The binder covers a mostly helical surface of an Fe-S metabolism associated domain-containing protein from Alphaproteobacteria. The patch is rich in glutamate and aspartate, with a tryptophan and a leucine forming a nonpolar island among the charges. All structures and effects on binding described here are computed predictions, not laboratory measurements.

Target sequence: MPHLAVMTIAETADEIREEFSWLDDWEARYAHIIDLGKANPALGPEERTEETRVRGCASQVWMVTDLEDGRMKVRAESDAMIVSGLIALLVRLYSGAQLEEINGFDAKALLDEIGVSGALTAQRSNGLASMLERIRHDAQAGLSTTRESS

Starting design, a 93-residue minibinder: MTEEERLDIKRAKYLGQVVMIIIMRRVLAMLRAGASPKETEKFIRNRKEIYREELQEEVKKHEVMQKTFNKAMPKVIEKVLKRYRELLREARQ

In silico complex, binder last:
């Protein structure tokens, strides 16, 4: 019987490590990030608002989080190709994860490990930090209000 | 060699890496589902024909890209088999 159990963030990170291990150099990793961004679903026009906007990003970034049953669903969009690829990786890691897992995971360390640092300018690094802070903030807010499930 | 040919070689190499990623995702799923080593290695080896069918549109455009891509195919399969066998050994510890 196949179980489609929800993967932990750590298990998803292992899959991402495996995936990027096949990409020999920074050009291949860069191309893969762009391809991941192309596959990332767009938000609806009504979801691109001042409230969903992620501040601190040079490009335009919007992120929607939904909390349910101690888990977070994450969707996001950017008008920049590399940022869209970073979004795809963050969404893959975090969407559907337990709030406690989100607080305990160092996505920046993973991105450094898989060799994406060469694709990051200072502006993109600031944007990444802003996106991670938004995810952490929303997860912590959810943990503060989720008493019955704990 | 022209810059266009250089780019075509890089694209073909990247497509070979994407094939490795696609195959390995299915291999990891087969491992989790308890598929036998015999079944899994047969799946990997059969990818030569599926690989050609799934990626042909991008490869067909340029002779250099197609040649580079086809040269990489046997190596892609052998690398995936090697990685699978490593993962199988790790899972049995």
């Amino acid at each position: 019987m196949p179980h489609l159990a929800v993967m932990t963030i750590a298990e998803t990170a292992d899959e991402i490590r495996e995936e990027f291990s096949w990409l020999d150099d920074w050009e291949a990793r860069y191309a893969h990030i762009i391809d991941l961004g192309k596959a990332n679903p767009a938000l609806g026009p009504e979801e691109r608002t001042e409230e969903t906007r992620v501040r601190g990003c040079a490009s335009q970034v919007w992120m929607v989080t939904d909390l349910e049953d101690g888990r977070m669903k994450v969707r996001a969009e950017s008008d920049a190709m590399i940022v869209s690829g970073l979004i795809a990786l963050l969404v893959r890691l975090y969407s559907g994860a337990q709030l406690e897992e989100i607080n305990g995971f160092d996505a920046k360390a993973l991105l450094d490990e898989i060799g994406v640092s060469g694709a990051l300018t200072a502006q993109r690094s600031n944007g990444l930090a802003s996106m991670l802070e938004r995810i952490r903030h929303d997860a912590q807010a959810g943990l503060s209000t989720t008493r019955e499930s704990s | 060699m022209t810059e266009e040919e250089r780019l075509d070689i890089k694209r073909a190499k990247y497509l070979g890496q994407v094939v490795m990623i696609i195959i390995m995702r299915r291999v990891l799923a087969m491992l989790r589902a308890g598929a036998s080593p015999k079944e899994t290695e047969k799946f990997i080896r059969n990818r030569k024909e599926i690989y050609r069918e799934e990626l042909q549109e991008e490869v067909k455009k340029h002779e250099v890209m197609q040649k580079t891509f086809n040269k990489a195919m046997p190596k892609v399969i052998e690398k995936v088999l090697k990685r699978y066998r490593e993962l199988l050994r790790e899972a049995r510890q």

The binder lays its first helix across this patch, and its third helix adds contacts around target Glu18 and Trp22. Each candidate is made from the best design so far and compared with it.

## Tyr14 to Thr

With Tyr14 to Thr, the predicted association with the target deteriorates. On the binder's first helix, Tyr14 rests against target Leu23, Ala31, His32 and Asp35, and hydrogen bonds to His32 and Asp35. Threonine keeps a hydroxyl but is probably too short to reach these partners. The candidate has no reliably modelled position on the target.

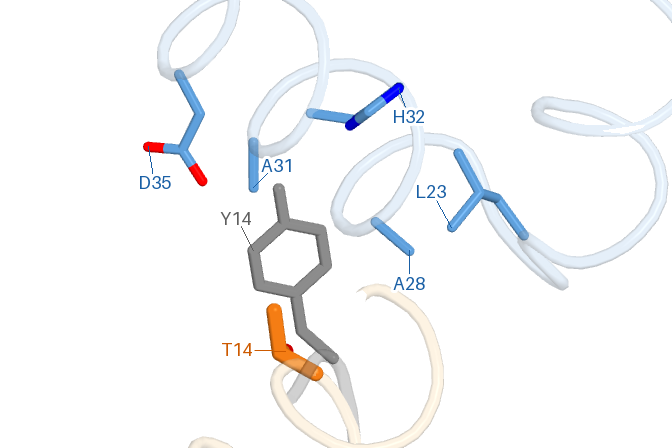
Binder Tyr14 to Thr, with the old side chain gray, the new one orange, and target Leu23, Ala28, Ala31, His32 and Asp35 blue. Throughout, dashed lines are the polar contacts of just the one model drawn; the discussion ignores those that don't recur across predictions.

## Tyr14 to Leu

Tyr14 to Leu is classed as reducing predicted affinity. Leucine is nonpolar and might suit target Leu23 and Ala31, but it has neither tyrosine's flat ring nor its hydroxyl. No dependable binding arrangement emerges, which suggests that hydrophobicity alone is insufficient here.

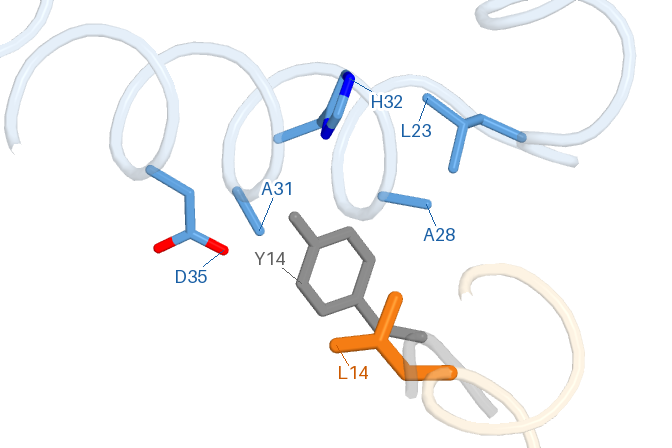
Binder Tyr14 to Leu beside target Leu23, Ala31, His32 and Asp35.

## Gln17 to Trp

The Gln17 to Trp candidate is predicted to bind the target worse. One helical turn from Tyr14, binder Gln17 lies against target Trp22 and Leu23 and hydrogen bonds to the Trp22 backbone. A bulky indole may not fit so close to the target's main chain, although its own contacts remain uncertain.

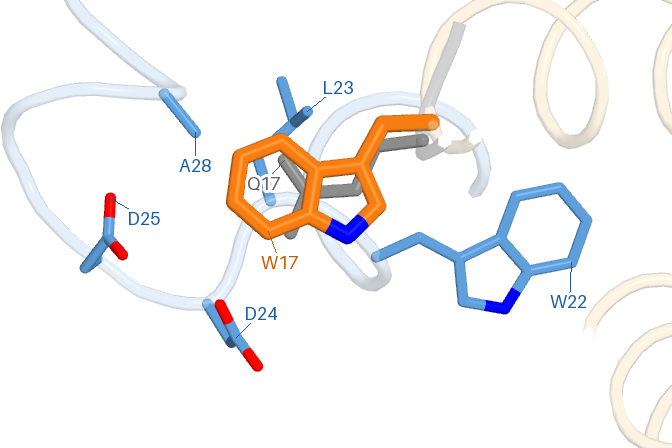
Binder Gln17 to Trp near target Trp22, Leu23, Asp24 and Asp25.

## Gln17 to His

Gln17 to His amounts to a loss for modelled binding. Histidine can donate a hydrogen bond, but its shorter, stiffer side chain may miss the target Trp22 backbone that glutamine reaches. The complex is too poorly defined to confirm this.

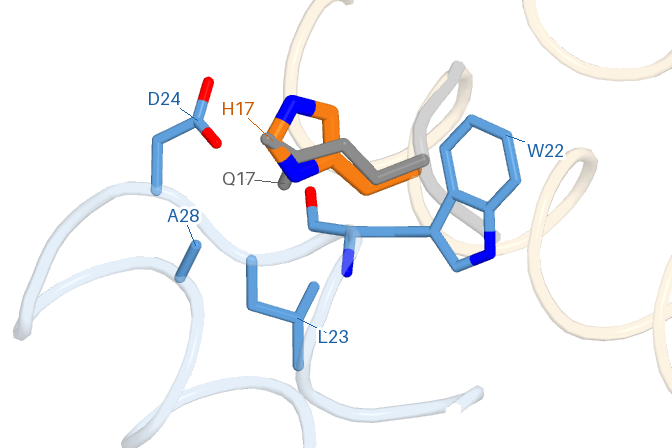
Binder Gln17 to His with target Trp22, Leu23, Asp24 and Ala28.

## Gln17 to Glu

For Gln17 to Glu, binding is expected to be weaker than that of the best design so far. Glutamate preserves glutamine's shape but cannot donate a hydrogen bond to a backbone carbonyl, and it brings negative charge near target Asp24. Either could explain why the binder is no longer placed with confidence.

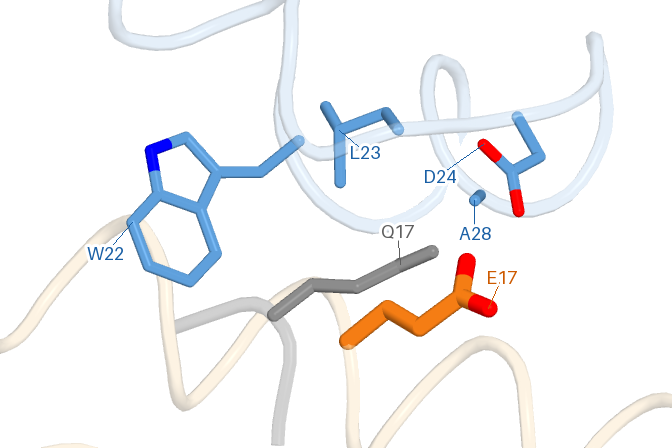
Binder Gln17 to Glu beside target Trp22, Leu23 and Asp24.

## Gln17 to Ala and Arg83 to Gly

With Gln17 to Ala and Arg83 to Gly, the computed association weakens. On the binder's third helix, Arg83 leans on target Glu18 and Trp22 and forms a salt bridge with Glu18. Glycine removes that side chain and may loosen the helix, while alanine gives up the amide of Gln17. No clear complex results, and the effects cannot be separated.

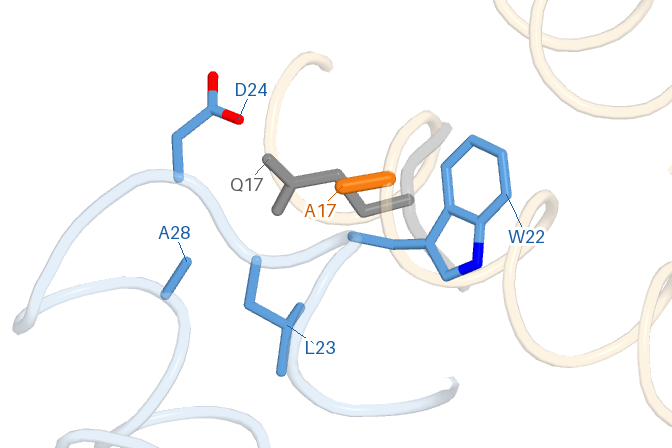
Binder Gln17 to Ala, overlaid on the earlier design's pose, near target Trp22, Leu23 and Asp24.

## Arg25 to Glu and Arg83 to Val

Arg25 to Glu with Arg83 to Val rates as lowering predicted affinity. Arg25, on the binder's first helix, forms a salt bridge with target Glu19 but lies near the like charge of target Arg92. Glutamate would presumably trade one repulsion for another, and valine cannot pair with target Glu18. With the geometry unresolved, either substitution could be responsible.

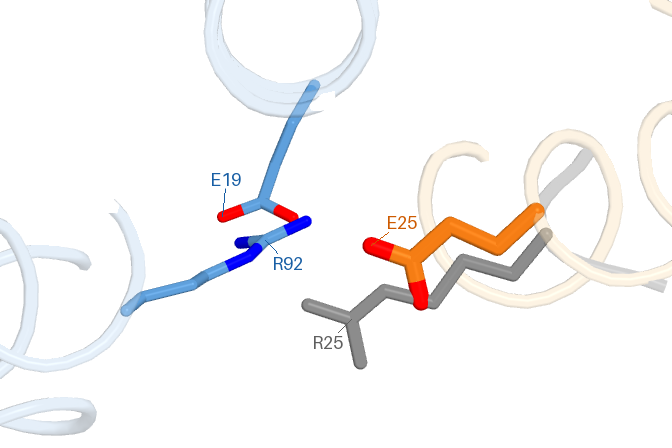
Binder Arg25 to Glu, superimposed on the earlier design's pose, with target Glu19 and Arg92.

## Tyr14 to Val

The Tyr14 to Val candidate is modelled as binding less well. Valine is small, branches close to the backbone and cannot replace the hydrogen bonds to target His32 and Asp35. As with threonine and leucine, the binder's placement becomes uncertain, consistent with a site that needs tyrosine's reach.

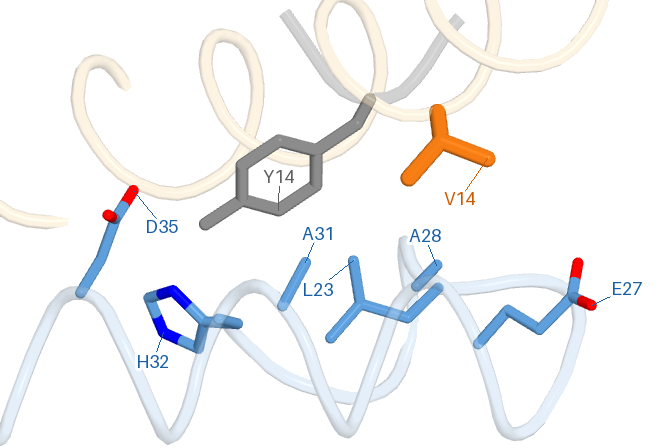
Binder Tyr14 to Val among target Leu23, Glu27, Ala31, His32 and Asp35.

## Ile21 to Gln and Arg83 to Lys

Together, Ile21 to Gln and Arg83 to Lys represent a predicted loss for binding. Ile21, on the binder's first helix, nestles against target Glu19, Trp22 and Leu23, where a polar amide may be a poor match. Lysine keeps the charge of Arg83 but lacks its flat guanidinium group. The new contacts cannot be established, and neither substitution is tested alone.

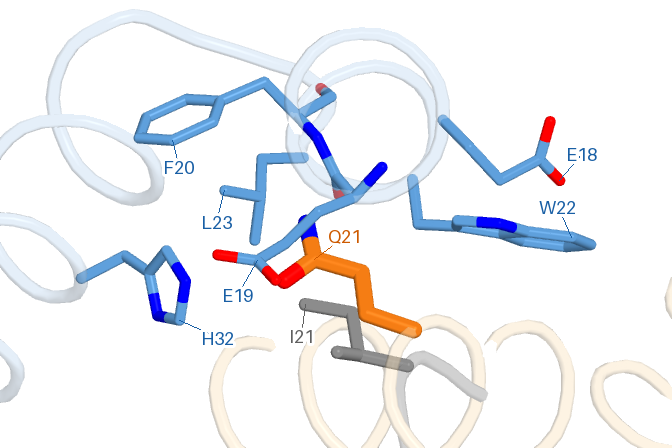
Binder Ile21 to Gln, laid over the earlier design's pose, near target Glu19, Trp22 and Leu23.

## Tyr14 to Leu and Met24 to Arg

For Tyr14 to Leu with Met24 to Arg, weaker binding is expected. Met24, on the binder's first helix, touches target Glu18 and Trp22. Arginine could in principle pair with Glu18, but no trustworthy arrangement is obtained. Since Tyr14 to Leu is unfavorable by itself, the result shows only that arginine does not rescue it.

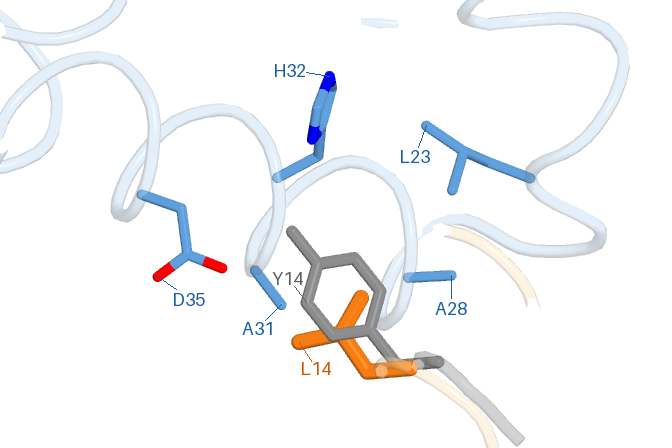
Binder Tyr14 to Leu, overlaid on the earlier design's pose, with target Leu23, His32 and Asp35.

## Ile21 to Arg and Arg83 to His

With Ile21 to Arg and Arg83 to His, the modelled association deteriorates. Arginine puts a long, charged side chain where isoleucine meets target Trp22 and Leu23, and histidine is unlikely to preserve the salt bridge to target Glu18. Both are plausible costs, though the binding mode is left in doubt.

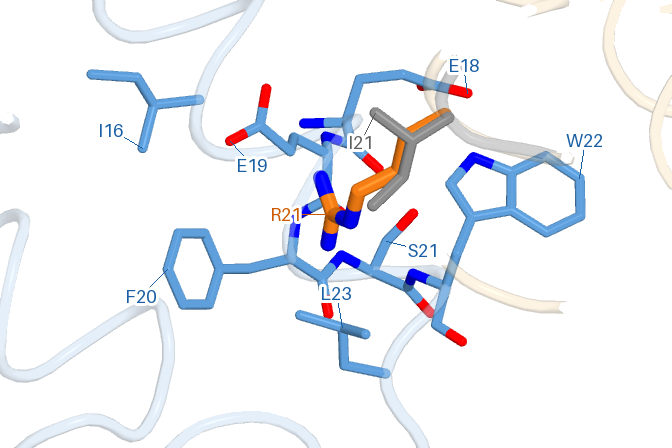
Binder Ile21 to Arg, superimposed on the earlier design's pose, near target Glu18, Glu19, Trp22 and Leu23.

## Lys79 to Val

Lys79 to Val is classed as roughly neutral for predicted affinity. At this position on the binder's third helix, both residues touch target Trp22, suggesting that the charge is dispensable. Elsewhere, binder Tyr14 loses its packing and hydrogen bond with target His32, at no evident net cost. The starting design remains the best so far.

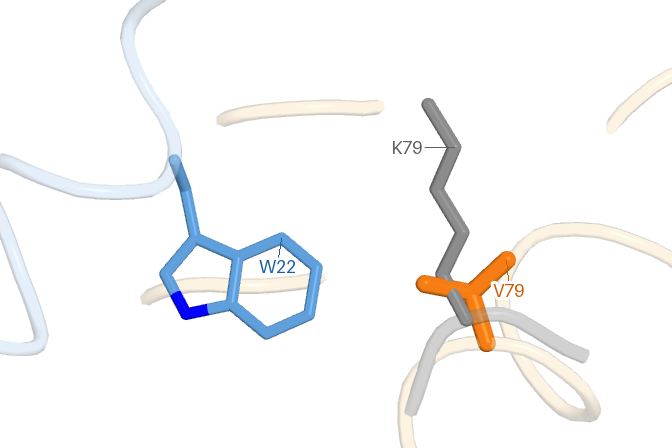
Binder Lys79 to Val beside target Trp22.

## Arg25 to Leu

The Arg25 to Leu candidate is predicted to bind the target far better. Leucine gives up the salt bridge to target Glu19, removes the positive charge near target Arg92 and settles against target Glu15. Because the target presents both charges here, a neutral side chain probably gains packing while escaping the repulsion that arginine or glutamate would meet. This substitution is carried forward.

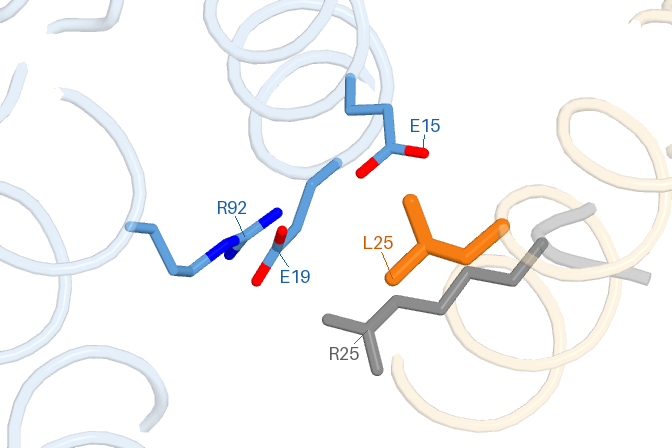
Binder Arg25 to Leu with target Glu15, Glu19 and Arg92.

## Tyr14 to Phe and Met20 to Gln

Tyr14 to Phe with Met20 to Gln amounts to a large loss for computed binding. In the best design so far, Tyr14 hydrogen bonds to target Asp35 and the His32 backbone, while Met20, on the same binder helix, contacts target Trp22. Phenylalanine keeps the ring without the hydroxyl, and glutamine brings polarity to a nonpolar contact. Either may contribute; no convincing complex emerges, and neither is kept.

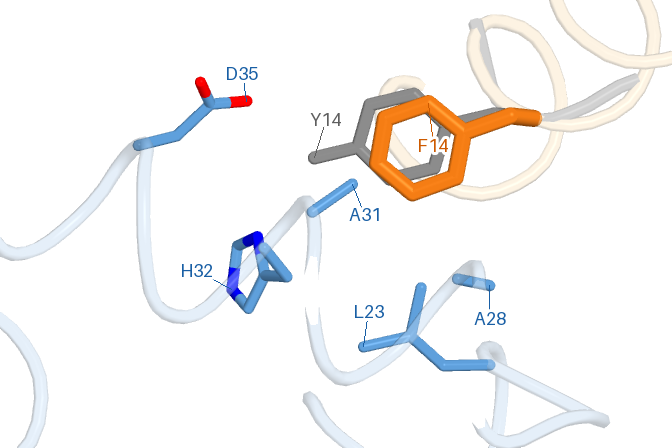
Binder Tyr14 to Phe, laid over the earlier design's pose, near target Leu23, His32 and Asp35.

## Val18 to Leu and Met20 to Ala

For Val18 to Leu with Met20 to Ala, binding is expected to be stronger than that of the best design so far. Val18, on the binder's first helix, has no consistent target contact, whereas leucine just grazes target His32. Alanine still touches target Trp22, which now also meets binder Val80. The smaller residue may let the third helix approach, but neither substitution can be credited alone. Both are carried forward.

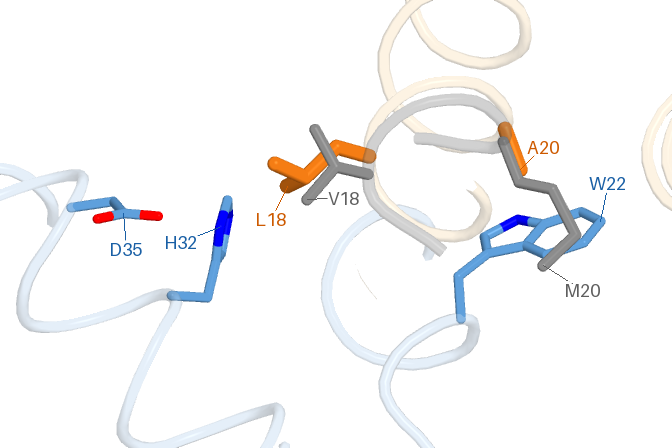
Binder Val18 to Leu and Met20 to Ala with target Trp22, His32 and Asp35.

## Lys48 to Phe

With Lys48 to Phe, the predicted association improves. The position lies on the binder's second helix, and neither residue makes lasting contact with the target, so the contacts do not explain the gain. An effect on the binder's own fold is possible. The substitution is kept.

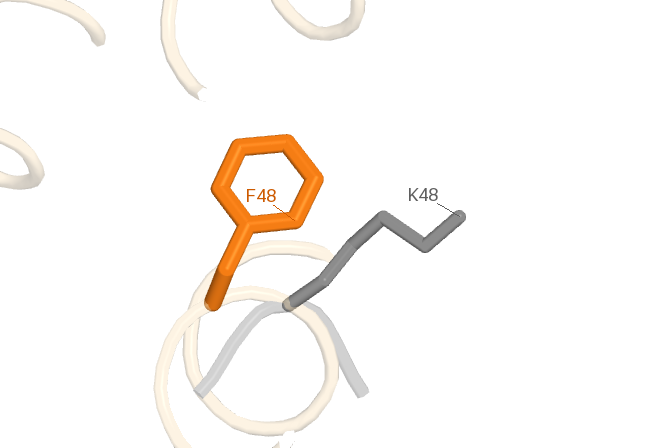
Binder Lys48 to Phe, with no target residue close enough to be drawn.

## What the target wants from a binder

The best design overall combines Val18 to Leu, Met20 to Ala, Arg25 to Leu and Lys48 to Phe. It is predicted to bind far better than the starting design, with a confidently modelled interface.

Final sequence: MTEEERLDIKRAKYLGQLVAIIIMLRVLAMLRAGASPKETEKFIRNRFEIYREELQEEVKKHEVMQKTFNKAMPKVIEKVLKRYRELLREARQ

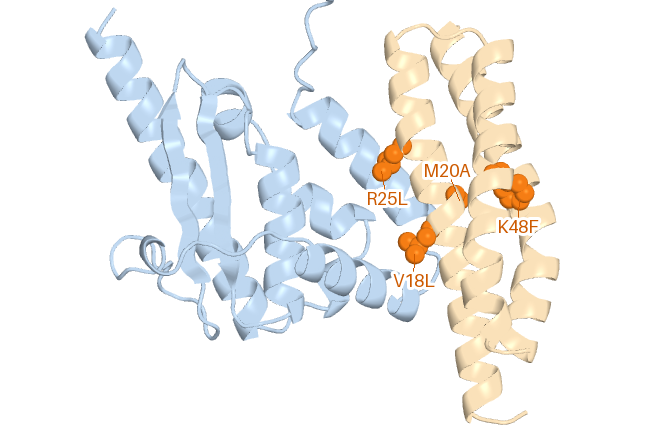
The whole final complex, with the target pale blue, the binder pale orange and the side chains that differ from the start as orange spheres.

The predictions favor a binder that surrounds target Trp22 with nonpolar surface, supplied here by Ala20, Ile21, Met24 and Val80 alongside the long side chains of Lys79 and Arg83. Valine also serves at binder position 79. Beside this cluster, the preferred hydrogen-bonding residues are Tyr14, reaching target His32 and Asp35, and Gln17, reaching target Asp24 and the Trp22 backbone.

Around this core, binder Lys10, Arg32 and Arg83 form modelled salt bridges with target Glu27, Glu15 and Glu18, respectively. Binder position 25, near target Arg92, instead favors leucine, which joins binder Leu28 against target Glu15. Leucine at binder position 18 is favored together with Ala20, as is phenylalanine at 48, away from the interface.

The predictions argue against smaller side chains at binder position 14, a ring or an acid at 17, and positive charge at 25. Polar residues at 21 and replacements for Arg83 also look unfavorable, although that evidence comes only from paired substitutions.